# Side-chain replacements in a minibinder against a ketosteroid isomerase-related protein

The target was a ketosteroid isomerase-related protein from Paenibacillus. Its site consisted mainly of helices and adjoining loops, with a short stretch of strand, and a 65-residue minibinder lay across it on two helices. Every structure and effect described here was predicted, and none was measured.

Target sequence: MNQNELQERRIETAINYFRYVDNGDPTLVSLFEDDATLYFPKLGLANGKAEIGLIAQGFGSEIIEIIHDIENFNIMPSGDFVIIEGQVKGVTHSGGAFPDNVFSQGRFCNVFEFNGEFIKRLHIYEDPDFNSADIPRVEWAKKVHDSIAQHRAVQKQED

Starting binder: SPAAQLRIALGYGFYLDKVRKTRKEVADEGRQRRLVEKITKRFLKFVEIILALDERLQRKRRRRQ

A model of the two together, with the target as the first chain:
């Protein structure tokens, strides 16, 4: 298999990961090596397919619906890596629909590292507070956010 | 194996929690039933995956001993 064919299969594998996630399908585990690692904020590191599957089950217990905007992903393959930035929306049991597009934007970055066609390592960088329940605890961020919104409102009136 | 049994038990806890939340929060009985059926199918698939992985790991240990 030449490098271009391998890269295409790796990209397809990364996309299939999101398809399985969106369908709540534990088959996603089959995309990983037996001893692969996965990171998700607050959940930490999962070591091996069994832990990855268990984390997926736990993630699924909070999520009623999740949809990744696959058609608009920014896909950046480099060597044995496929890096994907994108947006996600959904509904959680605890907080309802996300993102609110005011404080939460549903942005993520996934760094896939491959061995051949299989995921050796997946690190997920995503705010685990899908509904921005933390805003009262991060007053500095709210102040900056509101200041930018006010500036934009003034700028729009002048245009 | 005891490791596989523990993983299935933990996953079952997540499954029950999701079913309970779905029954509480989804008012339309038809939609609720379809969601619970999907959730159950996915949990059973998880169990199959854990058992298949456990069998494969046990075969590897026997062959190397």
């Amino acid at each position: 298999m030449n490098q271009n064919e391998l890269q295409e299969r790796r990209i397809e594998t990364a996309i299939n990961y999101f398809r399985y996630v969106d369908n709540g399908d534990p088959t996603l585990v089959s995309l990983f090596e037996d001893d692969a690692t996965l990171y998700f904020p607050k959940l930490g590191l999962a070591n091996g397919k069994a832990e990855i599957g268990l984390i997926a089950q736990g993630f699924g217990s909070e999520i009623i619906e999740i949809i990744h905007d696959i058609e608009n992903f920014n896909i950046m393959p480099s060597g044995d890596f496929v890096i994907i930035e994108g947006q996600v929306k959904g509904v959680t049991h605890s907080g309802g629909a996300f993102p609110d597009n005011v404080f939460s934007q549903g942005r993520f970055c996934n760094v896939f590292e491959f061995n051949g066609e299989f995921i050796k390592r997946l690190h997920i960088y995503e705010d685990p507070d899908f509904n921005s329940a933390d805003i009262p605890r991060v007053e500095w961020a709210k102040k900056v956010h509101d200041s930018i919104a006010q500036h934009r409102a003034v700028q729009k009136q002048e245009d | 194996s005891p490791a596989a049994q523990l993983r299935i038990a933990l996953g079952y806890g997540f499954y029950l929690d999701k079913v309970r939340k779905t029954r509480k929060e989804v008012a339309d009985e038809g939609r609720q039933r379809r969601l619970v059926e999907k959730i159950t199918k996915r949990f059973l698939k998880f169990v199959e995956i854990i058992l298949a992985l456990d069998e494969r790991l046990q075969r590897k240990r026997r062959r190397r001993q």

Each round modified the incumbent, the best design so far, and was judged against it. Target residues are marked as such, and all others belong to the binder.

## The polar rim and the surface around target Q57

Round 1 tried K18R. On helix 1, K18 hydrogen-bonded to the backbone of target G60 and I63 and lay against target G60 and S61. The prediction was essentially unchanged, so the starting design stayed. Arginine kept only the contact with target G60, and F14 lost target S61, suggesting that the lysine's hydrogen bonds contributed little.

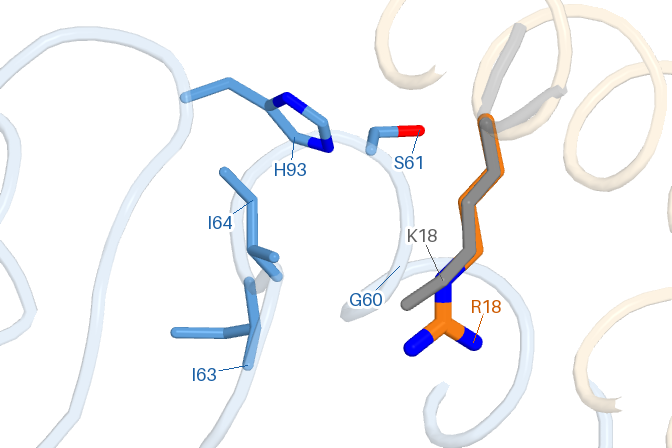
K18R beside target G60, S61 and I63, with the old side chain gray, the new one orange and target residues blue. In every panel, a dashed line is a polar contact in that particular model; the text goes by what most predictions agree on, which may be fewer bonds.

Round 2 made the replacement K38G on helix 2, where lysine hydrogen-bonded to target N23. It was computed to be unfavorable. The variant could not be placed reliably; glycine may have cost both the hydrogen bond and some helix stability.

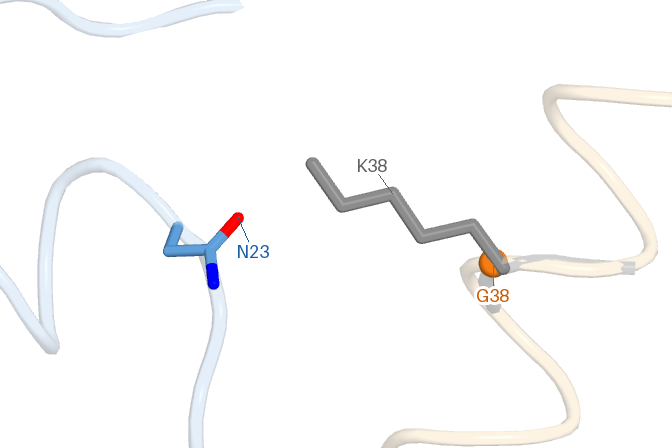
K38G near target N23, overlaid on the incumbent's pose.

In round 3, G11W replaced a helix 1 glycine that only grazed target L54 and Q57. The variant came out far behind in the prediction, with no dependable binding geometry. There was probably no room for an indole ring so close to the target helix.

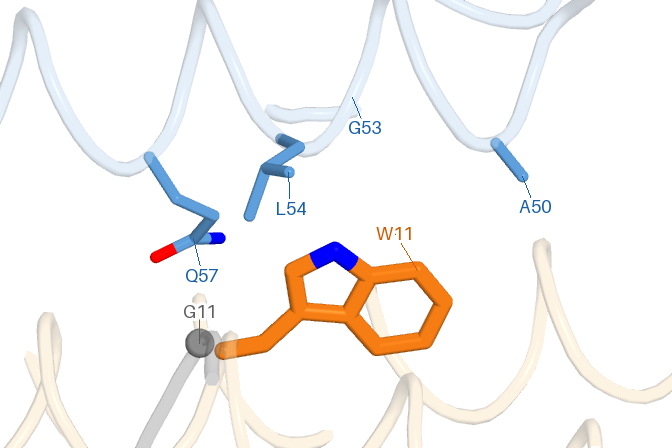
G11W with target A50, G53, L54 and Q57.

Round 4 combined K21Q+E25H on helix 1. Both original residues rested on target H93, with E25 hydrogen-bonded to it and K21 salt-bridged to target E62. The pair came out level with the incumbent. Q21 stayed against target H93, H25 met target I64, and K18 lost target S61. The polar links were either dispensable or offset by the new packing.

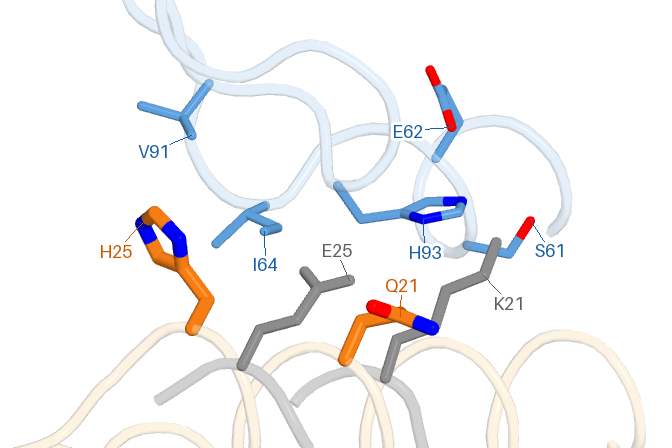
K21Q+E25H with target E62, I64 and H93.

## The hydrophobic center

Round 5 tested F46Y on helix 2, where the ring sat among target P26, G53, L54 and Q57. Predicted binding was about the same. Tyrosine retained all but target L54, while I50 lost target A50. The added hydroxyl seemed tolerated but found no partner.

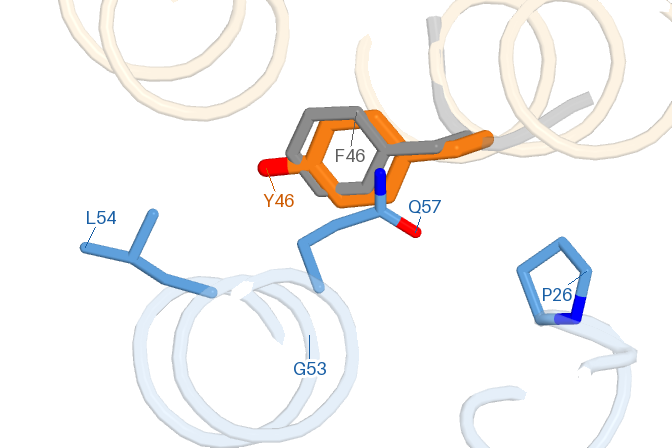
F46Y among target P26, G53, L54 and Q57.

L53V, in round 6, shortened a helix 2 side chain that touched target K49 and A50. The computed effect was neutral. Valine reached only target K49, so the full length of leucine appeared unnecessary.

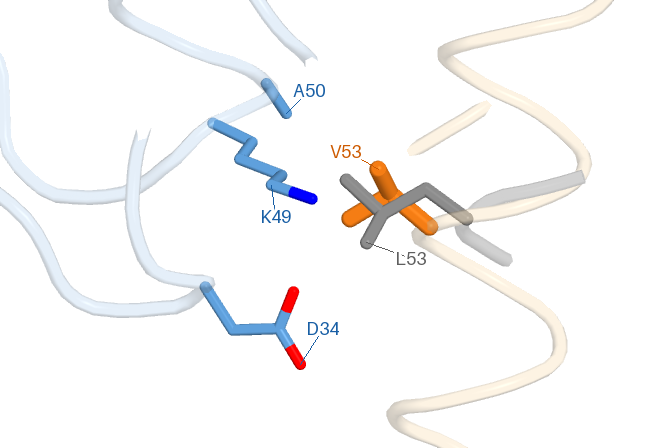
L53V with target D34, K49 and A50.

Round 7 introduced I49V, where the helix 2 isoleucine leaned on target P26 and V29. This was predicted to weaken binding. The variant's placement was uncertain, but losing a methyl group plausibly left this nonpolar patch less well filled.

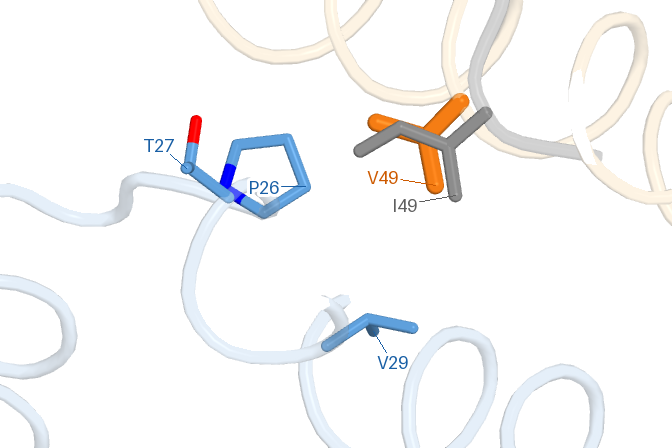
I49V beside target P26, T27 and V29.

Round 8 tried F14R on helix 1, replacing a ring that lay across target L54, Q57, G58 and S61. The replacement was computed to be strongly unfavorable, and no trustworthy pose emerged. A flexible, charged side chain was probably a poor substitute for a flat ring over the shallow surface at target G58.

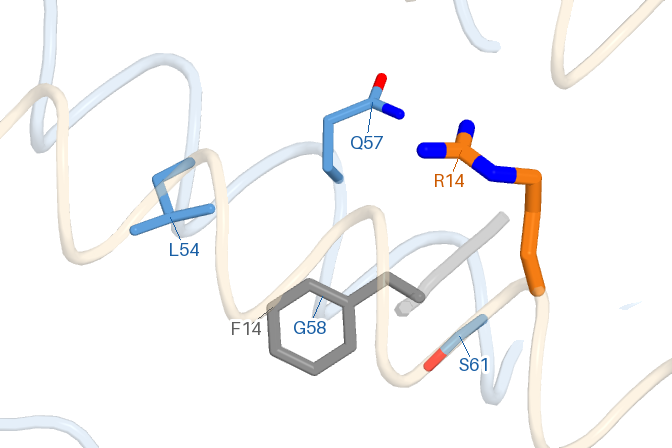
F14R overlaid on the incumbent's pose, with target L54, Q57, G58 and S61.

In round 9, F46S removed the ring that contacted target P26, G53, L54 and Q57. The prediction hardly moved. Serine touched target P26 and hydrogen-bonded to target Q57. R7 traded its packing on target A50 for packing on target G53 and hydrogen bonds to the backbone of both, while I49 lost target V29 and I50 lost target A50. The new polar contacts may have compensated for the lost packing.

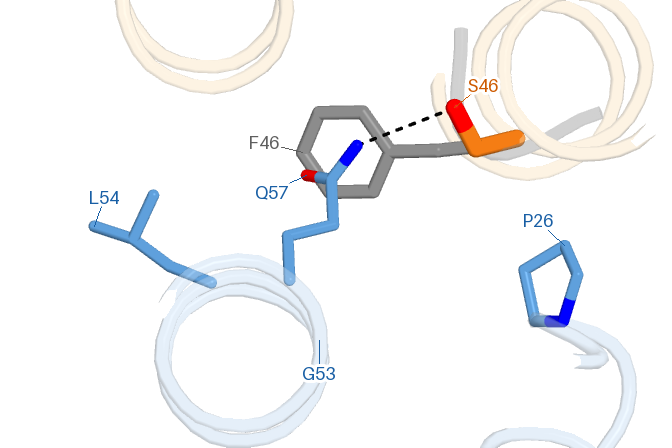
F46S among target P26, G53, L54 and Q57.

## The flanks and the target helix from A50 to Q57

Round 10 paired E25S+F43N. E25 lay against target H93 and hydrogen-bonded to it, while F43 on helix 2 only brushed target Q57. The pair was predicted to weaken binding greatly and gave no reliable pose. F43 may have supported the binder's own fold, but neither replacement was tested alone.

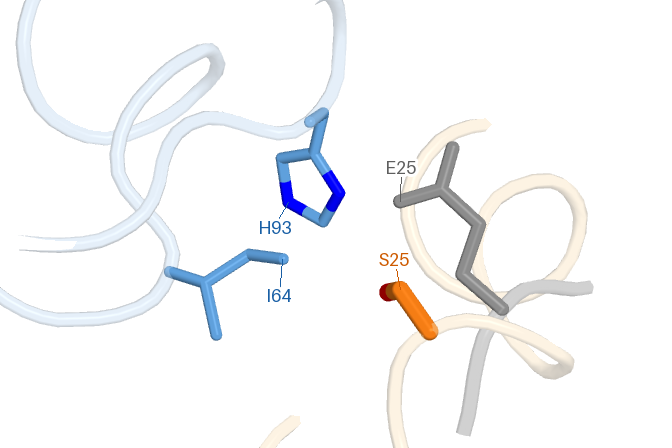
E25S near target I64 and H93, overlaid on the incumbent's pose.

Round 11 tested K45Q on helix 2, where lysine touched target P26 and hydrogen-bonded to target T27. The variant tied with the incumbent in the prediction. Glutamine kept only the proline contact, suggesting that the hydrogen bond mattered little.

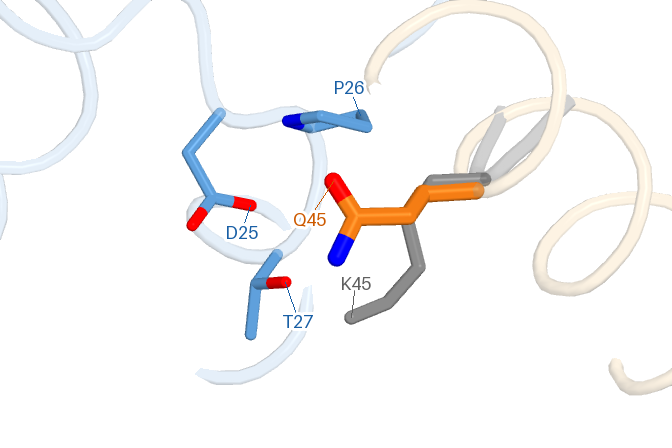
K45Q with target D25, P26 and T27.

Round 12 made G11E, at the glycine just within reach of target L54 and Q57. It was computed to be highly unfavorable, and its contacts could not be assigned with confidence. Since tryptophan and glutamate both fared badly despite their different chemistry, lack of space was the likeliest shared cause.

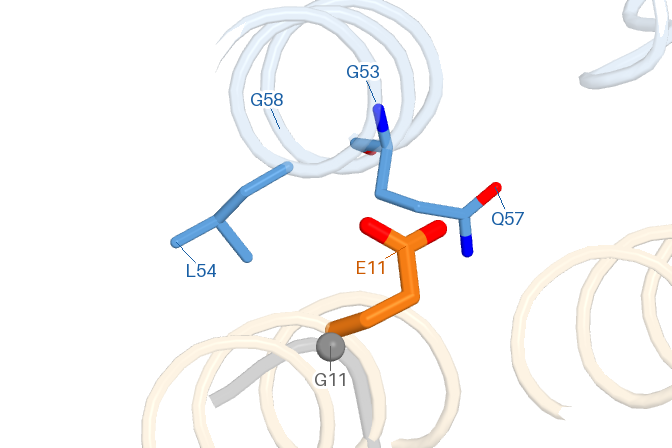
G11E overlaid on the incumbent's pose, with target G53, L54, Q57 and G58.

L10A, in round 13, trimmed a helix 1 leucine that rested on target L54. Predicted binding held steady, and the starting design was still the incumbent. Alanine also reached target L54, R7 gained a salt bridge to target E51, and L53 lost target A50. Bulk seemed optional at position 10.

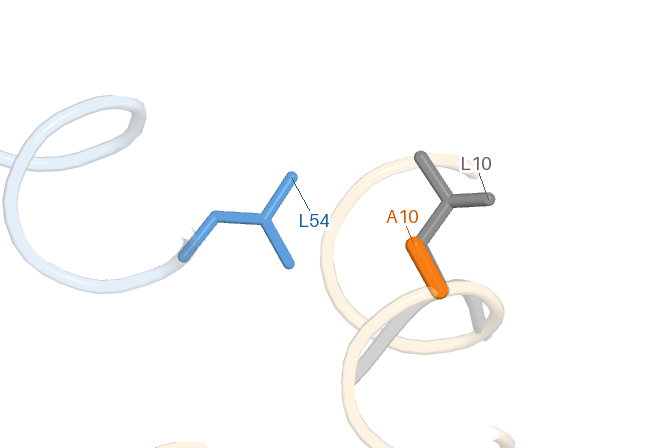
L10A beside target L54.

Round 14 introduced R7T on helix 1, where arginine lay against target A50. The variant came out far ahead in the prediction and became the incumbent. Threonine touched target A50 and L54; elsewhere, L53 gained target D34 and F46 lost target L54. A short, branched side chain probably suited this nonpolar patch better than a long, charged one.

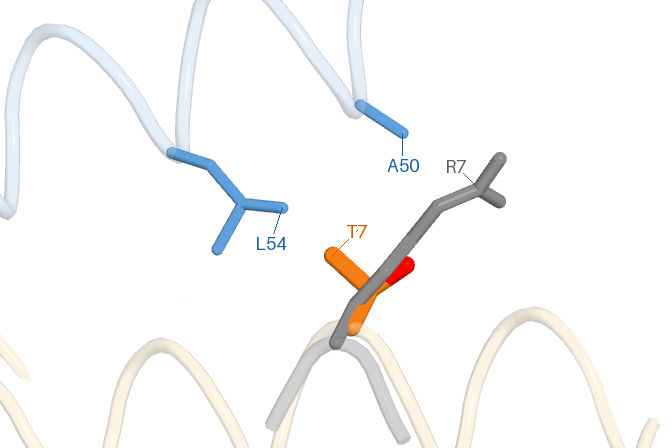
R7T with target A50 and L54.

## The loops at the rim and the helix between them

Round 15 added K18N+E25N to the R7T design. In the starting complex, K18 had contacted target G60, S61 and I63, and E25 had engaged target H93. The pair was predicted to strengthen binding and was carried forward. N18 touched target G60 and hydrogen-bonded to its backbone, and N25 hydrogen-bonded to target H93. D17 gained a hydrogen bond to target S61, and F14 and F46 regained target L54, although F14 lost target S61 and R42 stopped packing against target D25 and P26. Shorter, neutral side chains may have let the helix settle better, but the credit could not be divided between them.

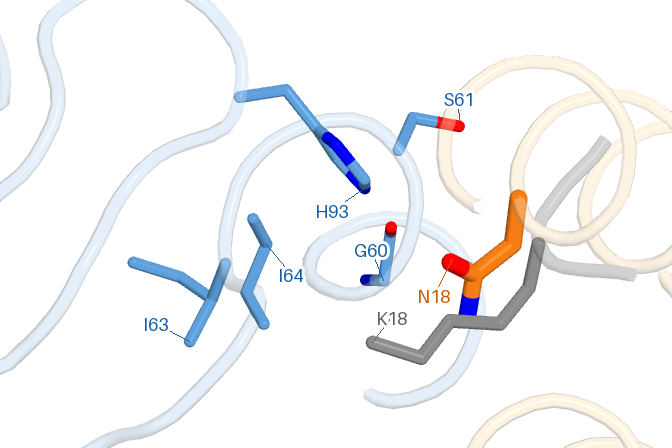
K18N with target G60, S61, I63 and H93.

Round 16 tried F43W, enlarging a ring that made only glancing contact with target Q57. The computed effect was negligible, and F43 stayed. Tryptophan was just as marginal to the interface, so its extra surface apparently went unused.

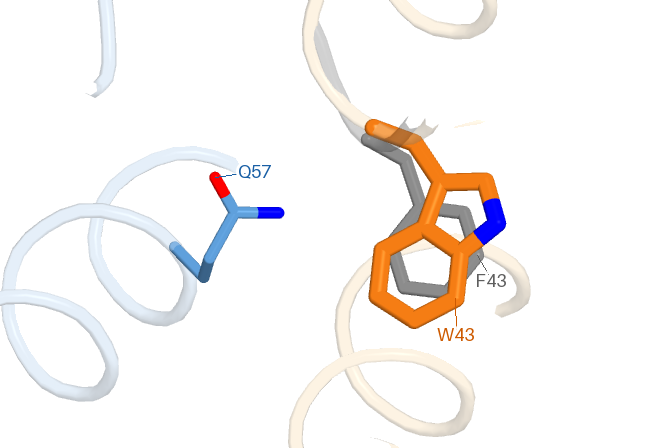
F43W near target Q57.

In round 17, R42N replaced a helix 2 arginine that hydrogen-bonded to the backbone of target N23 and touched target G24. It was computed to be favorable and joined the incumbent. Asparagine hydrogen-bonded to the backbone of target N23 and G24 and nestled against target G24 and P26. V26, K38 and K45 gained packing against target I64, N23 and D25, respectively, while N18 and K45 lost their hydrogen bonds to target G60 and T27. The compact amide likely fitted the loop backbone at closer range.

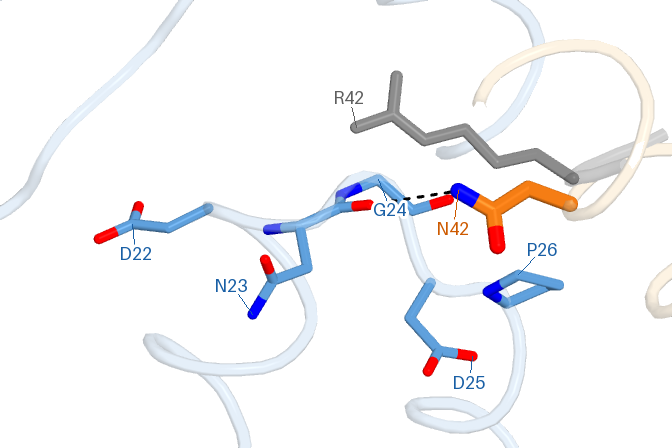
R42N with target N23, G24, D25 and P26.

Round 18 tested L10I, at the leucine lying against target L54. The prediction showed no real difference, and leucine was retained. Isoleucine made the same contact, which, together with the alanine result, suggested a position indifferent to the exact nonpolar shape.

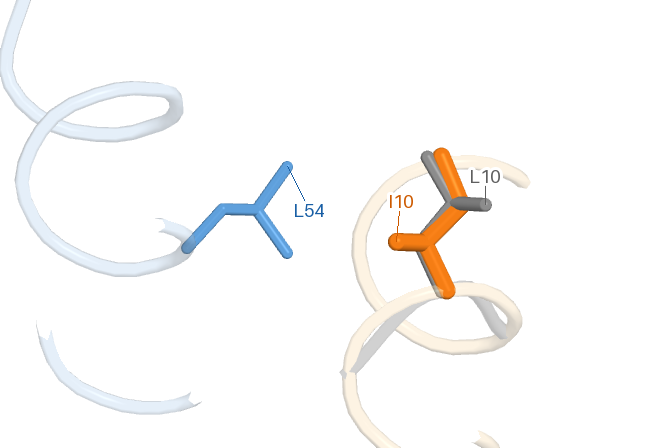
L10I beside target L54.

## The whole interface

The best design carried R7T+K18N+E25N+R42N. It came out far ahead of the start in the prediction, and its interface was modelled with confidence.

Final binder: SPAAQLTIALGYGFYLDNVRKTRKNVADEGRQRRLVEKITKNFLKFVEIILALDERLQRKRRRRQ

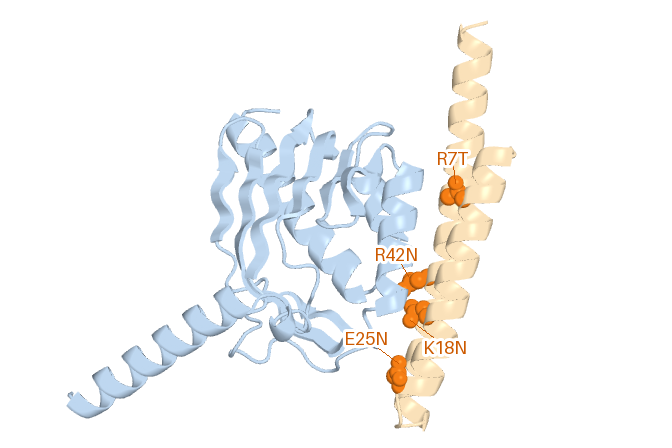
The final complex, with the target pale blue, the binder pale orange and the side chains that differ from the start as orange spheres.

Against the target helix from A50 to G58, the predictions favored compact threonine at position 7, glycine at 11 and phenylalanine at 14. On helix 2 they favored isoleucine at 49, beside target P26, and lysine over glycine at 38, beside target N23. At the rim they preferred short, neutral amides: N42 against the backbone of target N23 and G24, and N18 with N25, as a pair, both finally hydrogen-bonded to target H93. Positions 10, 45, 46 and 53 touched the target but tolerated every replacement tried.

The changes to avoid, as computed, were bulk at 11, arginine in place of the ring at 14, glycine at 38, a shorter side chain at 49, and the combination E25S+F43N.